User: The target is a TIR domain-containing protein from an unclassified Desulfosporosinus.

Target sequence: MINIFLAYCSKDKTLFATILDNLQPLSKCCEFWYYNQDSDPITMDEIIKTKLPRTDLFVVFITNNSLNSDHIQREIFEAKNLSKEICPIIIDNSITANSDARIPEFINSIYYASPPINAIQIIEDELEKINVLR

Starting minibinder sequence: SSSTRNPDGGLTEEEREALKEILRQAYRLARKGMRRFPDDREIHAALRAYARAVLRTVRALLRQ

Modelled complex:
């Protein structure tokens, strides 16, 4: 089972919920993990020790909120430190260029999902690539 | 010249790895192109289509 970490800023929770609902057809092919504020709290140390190591694909939804979030920036950095495949997806019209200075320099690919529910197409392609390459 | 064949007539491990490397290279090119031309939505669409076509081709060949 392919494990997908979905990173999003809590300020984007309504938009993320819409995207997540649209991603549900893929759950037969993968296991999604994301921070759920309605469940038990999890620390950054627990994320690094328990969630990131099992991750096959680290997806981050890029918005002005997520780029300004210390929590999200830390998750991206730690996914890089663990050599995880990182899939950054811009879902916010306020981000006008893929090379925004707030995007970490080690990010070497960036996708757009417009409308944001098109993120499923990007994630499905990445899942298929992972399955072929393993 | 002839190459080493699998006993069952399928692809060798060397052939399979070569196909996977072709796929890795296609995605690397697409990612570099999208980063290099960050605001060109038409180029992005073309690079994604190219990478997806390579993916489908490699997948079909690896079923041999």
């Amino acid at each position: 089972m392919i494990n997908i970490f979905l990173a999003y800023c809590s300020k984007d929770k309504t938009l993320f919920a819409t995207i997540l609902d649209n991603l549900q057809p893929l759950s037969k092919c993968c296991e999604f993990w994301y921070y759920n504020q309605d469940s038990d709290p999890i620390t950054m140390d627990e994320i690094i020790k328990t969630k990131l190591p099992r991750t096959d694909l680290f997806v981050v939804f890029i918005t002005n909120n997520s780029l300004n979030s210390d929590h999200i920036q830390r998750e991206i950095f730690e996914a890089k430190n663990l050599s995880k495949e990182i899939c950054p997806i811009i879902i916010d019209n306020s981000i006008t260029a893929n090379s925004d200075a707030r995007i970490p320099e080690f990010i070497n690919s960036i996708y757009y999902a417009s409308p944001p529910i098109n993120a499923i197409q990007i994630i499905e392609d990445e899942l298929e690539k992972i399955n072929v390459l393993r | 010249s002839s190459s080493t064949r699998n006993p069952d007539g399928g692809l060798t491990e060397e052939e399979r790895e070569a196909l996977k490397e072709i796929l890795r290279q296609a995605y690397r090119l697409a990612r570099k192109g999208m980063r290099r031309f960050p605001d060109d939505r038409e180029i992005h669409a073309a690079l994604r289509a190219y990478a997806r076509a390579v993916l489908r081709t490699v997948r079909a060949l690896l079923r041999q």

Expert: None of these binders has been made or assayed, so every structure and outcome here is a computed prediction.

User: The first trial is V58L, in the binder's second helix. What happens?

Expert: Predicted affinity falls sharply. Val58 only grazes the target's Val132, and with leucine there the binder cannot be placed reliably. The larger side chain may crowd the interface or the binder's own core, but that is an inference. The starting design remains the incumbent.

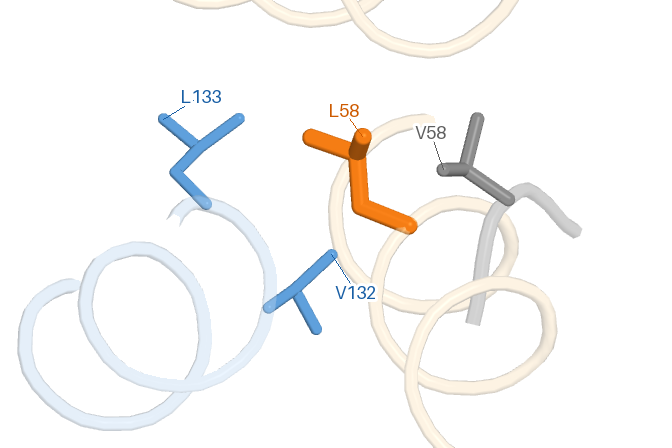
V58L laid onto the starting pose near target Val132 and Leu133, with the old side chain gray, the new one orange and target residues blue. Dashes in these pictures mark polar contacts in a single prediction; the text goes by what most predictions agree on, which may be fewer bonds.

User: What about Y27N/V58L, which adds a mutation in the first helix?

Expert: The calculation strongly disfavors the pair, and the binding mode is again uncertain. Tyr27 rests against the target's Lys129, and asparagine offers much less surface to a lysine's hydrocarbon stem. However, V58L alone already causes a large drop, so the cost of Y27N is unknown.

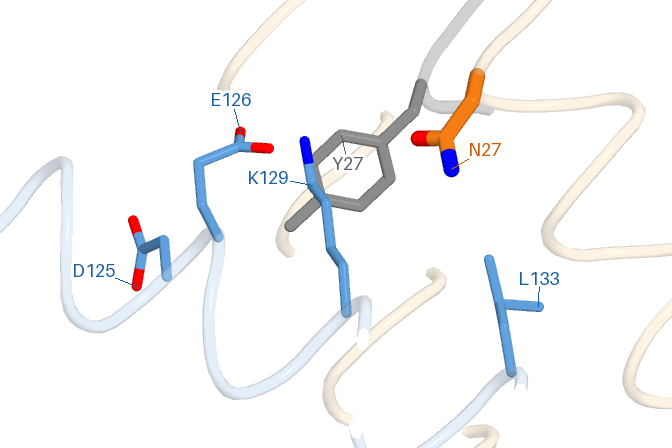
Y27N with target Asp125, Glu126, Lys129 and Leu133.

User: And R56H/R59K, both in the second helix?

Expert: Predicted affinity is essentially unchanged, so the incumbent stays. Arg56 has no consistent contact with the target, and histidine only brushes the target's Glu128. Lys59 preserves Arg59's salt bridge to Glu128 and its contact with the target's Val132, as suits another long, positive side chain.

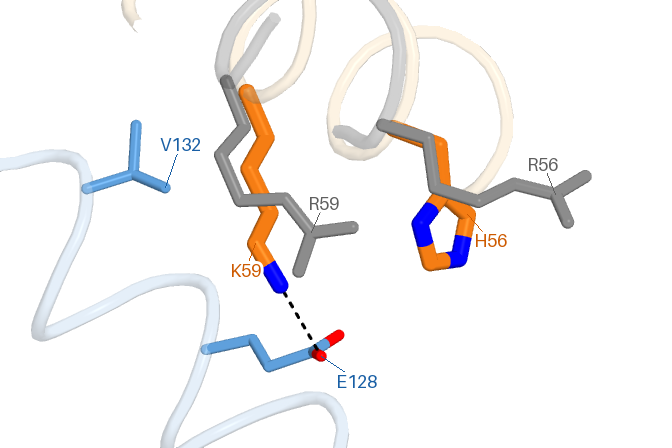
R56H/R59K with target Glu128 and Val132.

User: How does M34R, in the first helix, fare?

Expert: It is favored by the calculation and becomes the incumbent. Met34 has no lasting contact with the target, whereas arginine hydrogen-bonds to the target's Ser109 and Tyr111 and lies against that tyrosine. Its reach and hydrogen-bond donors plausibly account for the gain.

Other contacts shift too. The binder's Pro38 and His44 lose hydrogen bonds to the target's Asn98. Pro38 gains a backbone hydrogen bond to the target's Tyr112, and the binder's Arg48 gains one to the backbone of the target's Gln121.

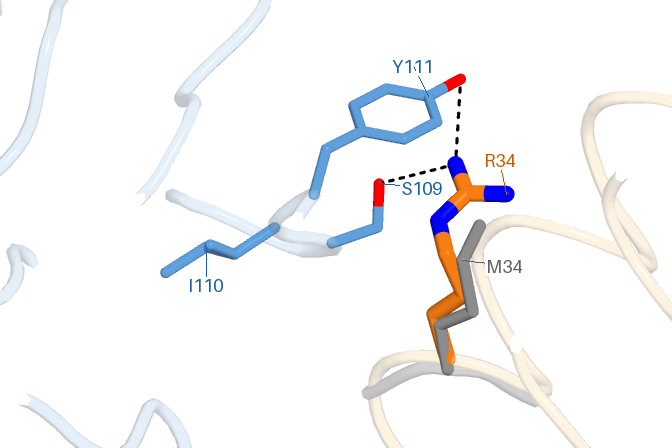
M34R with target Ser109, Ile110 and Tyr111.

User: What does K20E do, earlier in that helix?

Expert: It brings a steep fall in predicted affinity and is dropped. Lys20 lies against the target's Leu133 and hydrogen-bonds to the backbone of Arg134, the last residue of the target chain shown. With glutamate, no dependable pose emerges. A shorter, negative side chain probably cannot replace lysine as a donor to backbone oxygen.

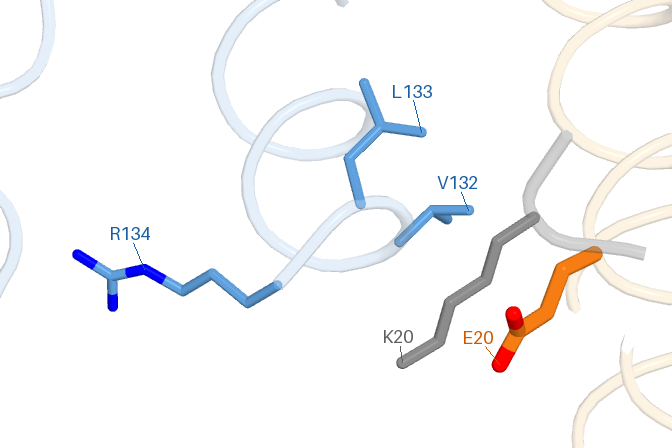
K20E with target Val132, Leu133 and Arg134.

User: Next is R52W/L55Q, in the second helix.

Expert: This is heavily disfavored by the calculation, and the binder's position becomes uncertain. Arg52 forms a salt bridge with the target's Asp125, while Leu55 nestles against the target's Glu128, Lys129 and Val132. Tryptophan removes the charge pairing, and glutamine puts a polar group where a nonpolar one sat. Either mutation, or both, could be responsible.

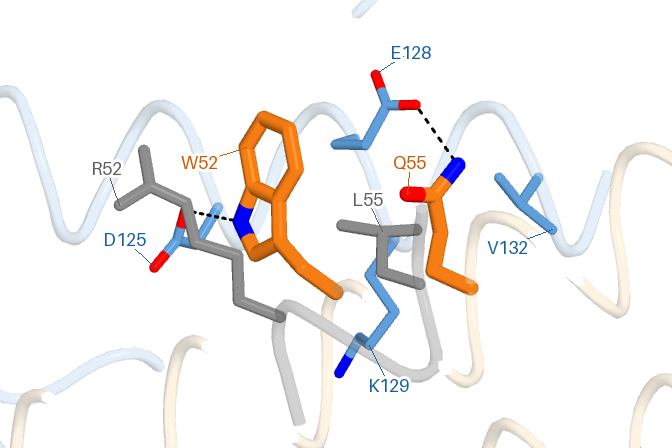
R52W/L55Q with target Asp125, Glu128, Lys129 and Val132.

User: What happens with Y27L?

Expert: Predicted affinity holds about level, and the incumbent keeps its tyrosine. Leucine leans on the target's Lys129 as Tyr27 does. This suggests that nonpolar surface is enough at this position, with no special need for the aromatic ring or its hydroxyl.

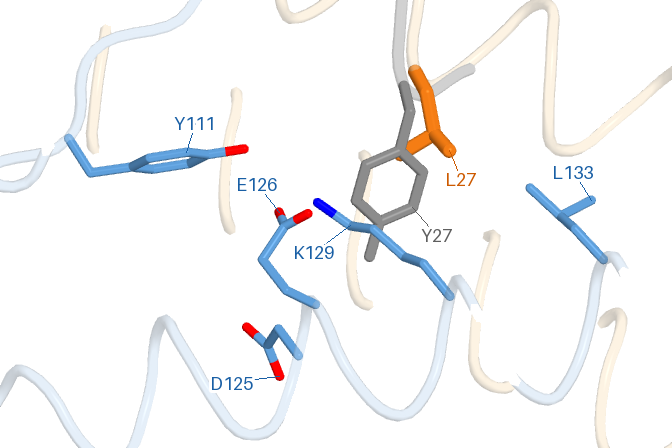
Y27L with target Tyr111, Asp125, Glu126, Lys129 and Leu133.

User: And K20F/R35Q, both in the first helix?

Expert: Predicted affinity drops a long way, leaving no trustworthy pose. Phenylalanine cannot make Lys20's hydrogen bond to the backbone of the target's Arg134, and glutamine shortens Arg35, which touches the target's Asn108. Losing the lysine's positive donor group would fit both this trial and K20E, although R35Q may share the blame here.

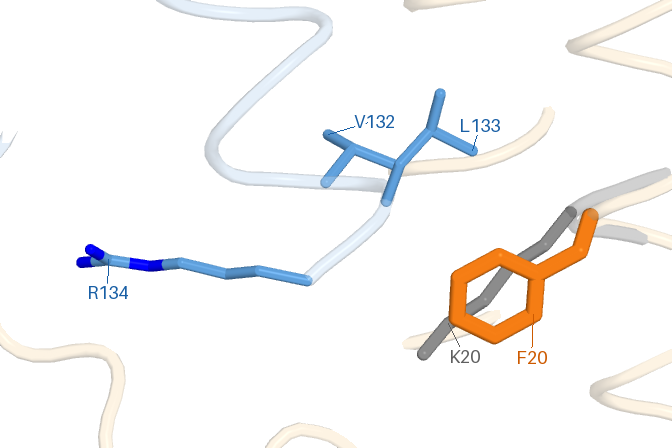
K20F laid onto the incumbent's pose, with target Val132, Leu133 and Arg134.

User: How about H44F, in the second helix?

Expert: The calculation disfavors it by a wide margin. His44 sits against the target's Tyr112, and the phenylalanine variant has no reliable placement. The site may need a smaller or more polar ring, but the contacts do not settle why such a modest change costs so much.

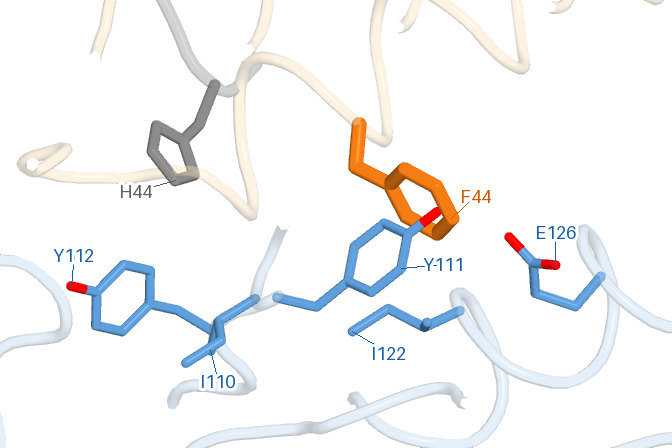
H44F laid onto the incumbent's pose, with target Ile110, Tyr111, Tyr112, Ile122 and Glu126.

User: What comes of E42R/R59K?

Expert: There is no appreciable change in predicted affinity, and neither mutation is kept. Position 42, in the binder's second helix, makes no regular target contact as glutamate or arginine, which may be why reversing its charge is tolerated. Lys59 once more stands in for arginine, pairing with the target's Glu128 and touching Val132.

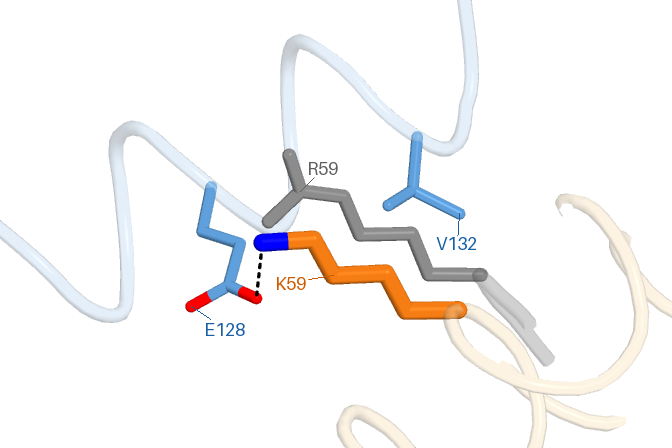
R59K with target Glu128 and Val132.

User: Now P38A/R48N, one in the loop between the helices and one in the second helix?

Expert: Predicted affinity rises, and this variant takes over as the incumbent. Ala38 keeps proline's backbone hydrogen bond to the target's Tyr112 but rests on the target's Ala97 instead of Asn98. Asn48 gives up arginine's contacts with the target's Gln121 and its salt bridge to Asp125, settling against the target's Tyr111.

The binder also gains contacts from Leu23, Asp39 and Arg59 to the target's Lys129, Asn98 and Glu128, respectively. A freer loop or a shorter side chain at 48 might let it seat better, but neither mutation can be credited alone.

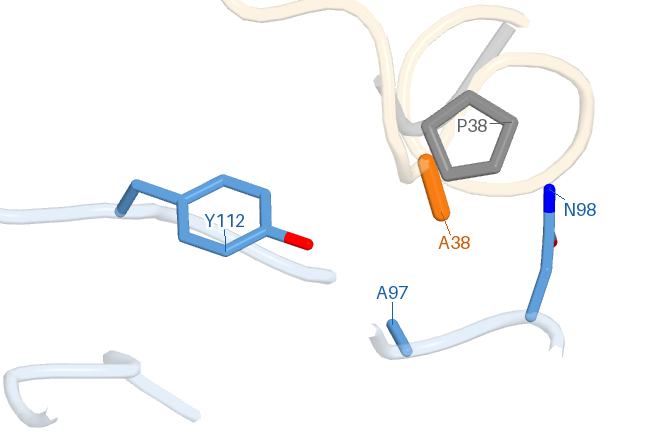
P38A with target Ala97, Asn98 and Tyr112.

User: What does R34V do?

Expert: Predicted affinity falls steeply, so arginine stays. In the incumbent, Arg34 hydrogen-bonds to the target's Ser109, Tyr111 and the backbone of Ile110, and also lies against Tyr111. Valine merely skims Ile110, and the binder's Leu55 loses touch with the target's Asp125. Together with the gain over methionine, this suggests that position 34 needs both length and hydrogen-bond donors.

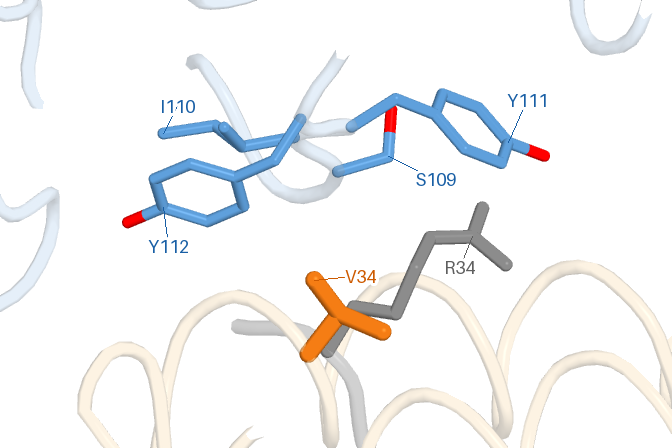
R34V with target Ser109, Ile110, Tyr111 and Tyr112.

User: And R31D, one helical turn away?

Expert: The calculation favors it, making it the new incumbent. Arg31 touches the target's Ser109 but carries a positive charge close to the target's Lys129. Aspartate keeps the Ser109 contact and adds a hydrogen bond to it. That bond and the relief of repulsion probably outweigh the losses: the binder's Arg34 no longer bonds to Ser109, and its Leu23 leaves Lys129.

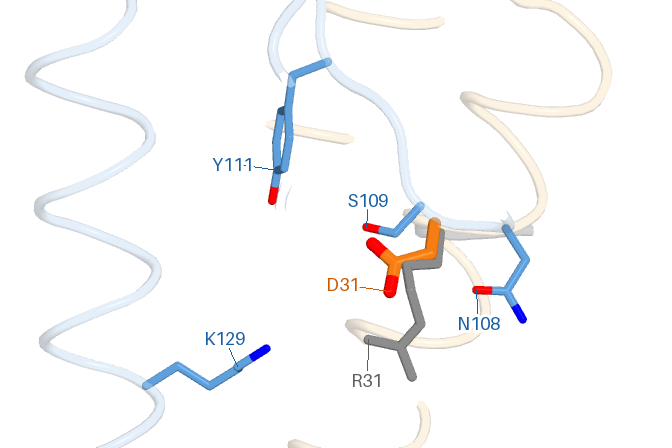
R31D with target Asn108, Ser109, Tyr111 and Lys129.

User: How does L55M turn out?

Expert: It is neither favored nor disfavored by the calculation, and leucine is retained. Leu55 contacts the target's Asp125, Glu128, Lys129 and Val132, whereas methionine keeps just Glu128 and Lys129. The binder's Arg35 also loses the target's Ile110.

Gains elsewhere may compensate: the binder's Asp39 hydrogen-bonds to the target's Asn98, His44 reaches Ile110, and Arg56 forms a salt bridge with Glu128.

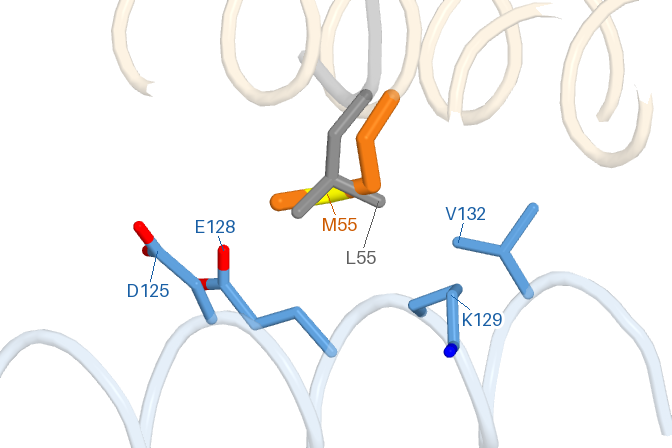
L55M with target Asp125, Glu128, Lys129 and Val132.

User: What about D39T/L55W?

Expert: A large fall in predicted affinity follows, with no convincing pose, and the pair is discarded. Asp39, in the binder's loop, rests on the target's Thr96, and threonine removes its charge. Tryptophan may be too bulky for the place Leu55 occupies against the target's helix. The two effects cannot be separated in this trial.

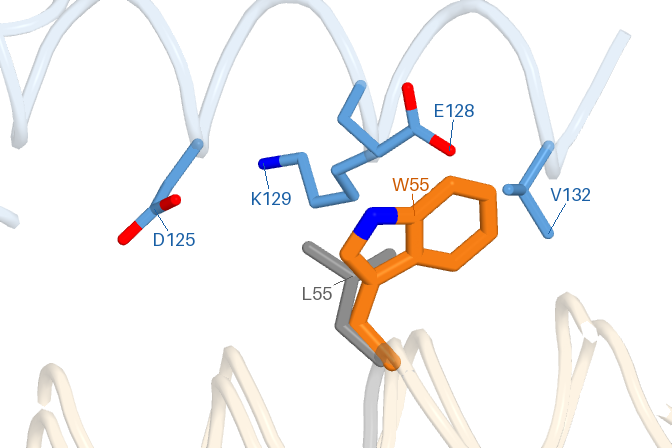
L55W laid onto the incumbent's pose, with target Asp125, Glu128, Lys129 and Val132.

User: And D39S on its own?

Expert: Predicted affinity falls, so aspartate stays. The shorter serine hardly reaches the target's Thr96, and the binder's Arg35 loses its contact with the target's Ile110. New contacts from the binder's Ala38 to the target's Asn98, and from Asn48 to Tyr111, apparently do not make up for this. Aspartate's size or charge may help position the loop, so D39T could have contributed to the previous drop.

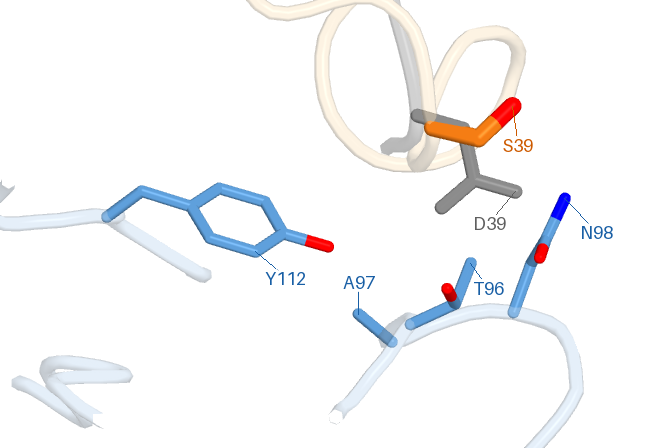
D39S with target Thr96, Ala97, Asn98 and Tyr112.

User: What is the effect of R59D?

Expert: Predicted affinity stays much the same, and the incumbent stands. Aspartate loses Arg59's salt bridge and packing with the target's Glu128 but still touches Val132, while the binder's Asp39 gains a hydrogen bond to the target's Asn98. Since arginine, lysine and aspartate are all tolerated, that salt bridge appears to add little.

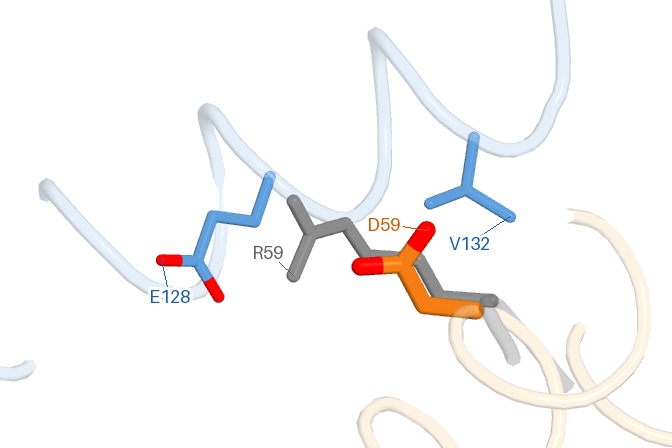
R59D with target Glu128 and Val132.

User: Which design is best overall, and what does this target want from a binder?

Expert: The best carries R31D/M34R/P38A/R48N. It is far more favored by the calculation than the start, and its interface is modelled with confidence.

Final sequence: SSSTRNPDGGLTEEEREALKEILRQAYRLADKGRRRFADDREIHAALNAYARAVLRTVRALLRQ

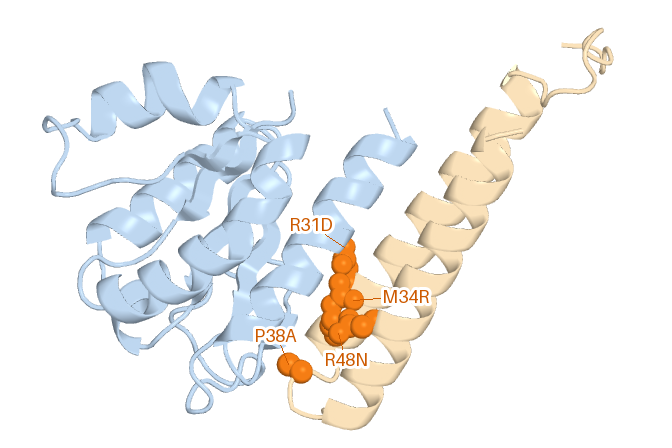
The whole final complex, with the target pale blue, the binder pale orange and the side chains that differ from the start as orange spheres.

Along the target's stretch from Ser109 to Tyr112, the predictions favor a long hydrogen-bond donor at binder position 34, where arginine reaches Tyr111 and the Ile110 backbone. They favor aspartate at 31 to bond with Ser109, and histidine at 44 against Tyr112. Nearby, they prefer aspartate to serine at 39, beside the target's Thr96. Ala38 and Asn48 are supported only as a pair.

Along the target's last helix, the predictions favor Lys20 to reach the Arg134 backbone, tyrosine or leucine at 27 against Lys129, and a medium-sized nonpolar residue at 55. The binder's Leu23 and Arg24 cover the target's Leu133, and its Arg52 pairs with Asp125, though none is varied alone. Positions 42, 56 and 59 appear tolerant.

The predictions argue against a positive charge at 31 near the target's Lys129, glutamate at 20, valine at 34, phenylalanine at 44 and leucine at 58. Glutamine or tryptophan at 55 is also suspect, although each appears only alongside another mutation.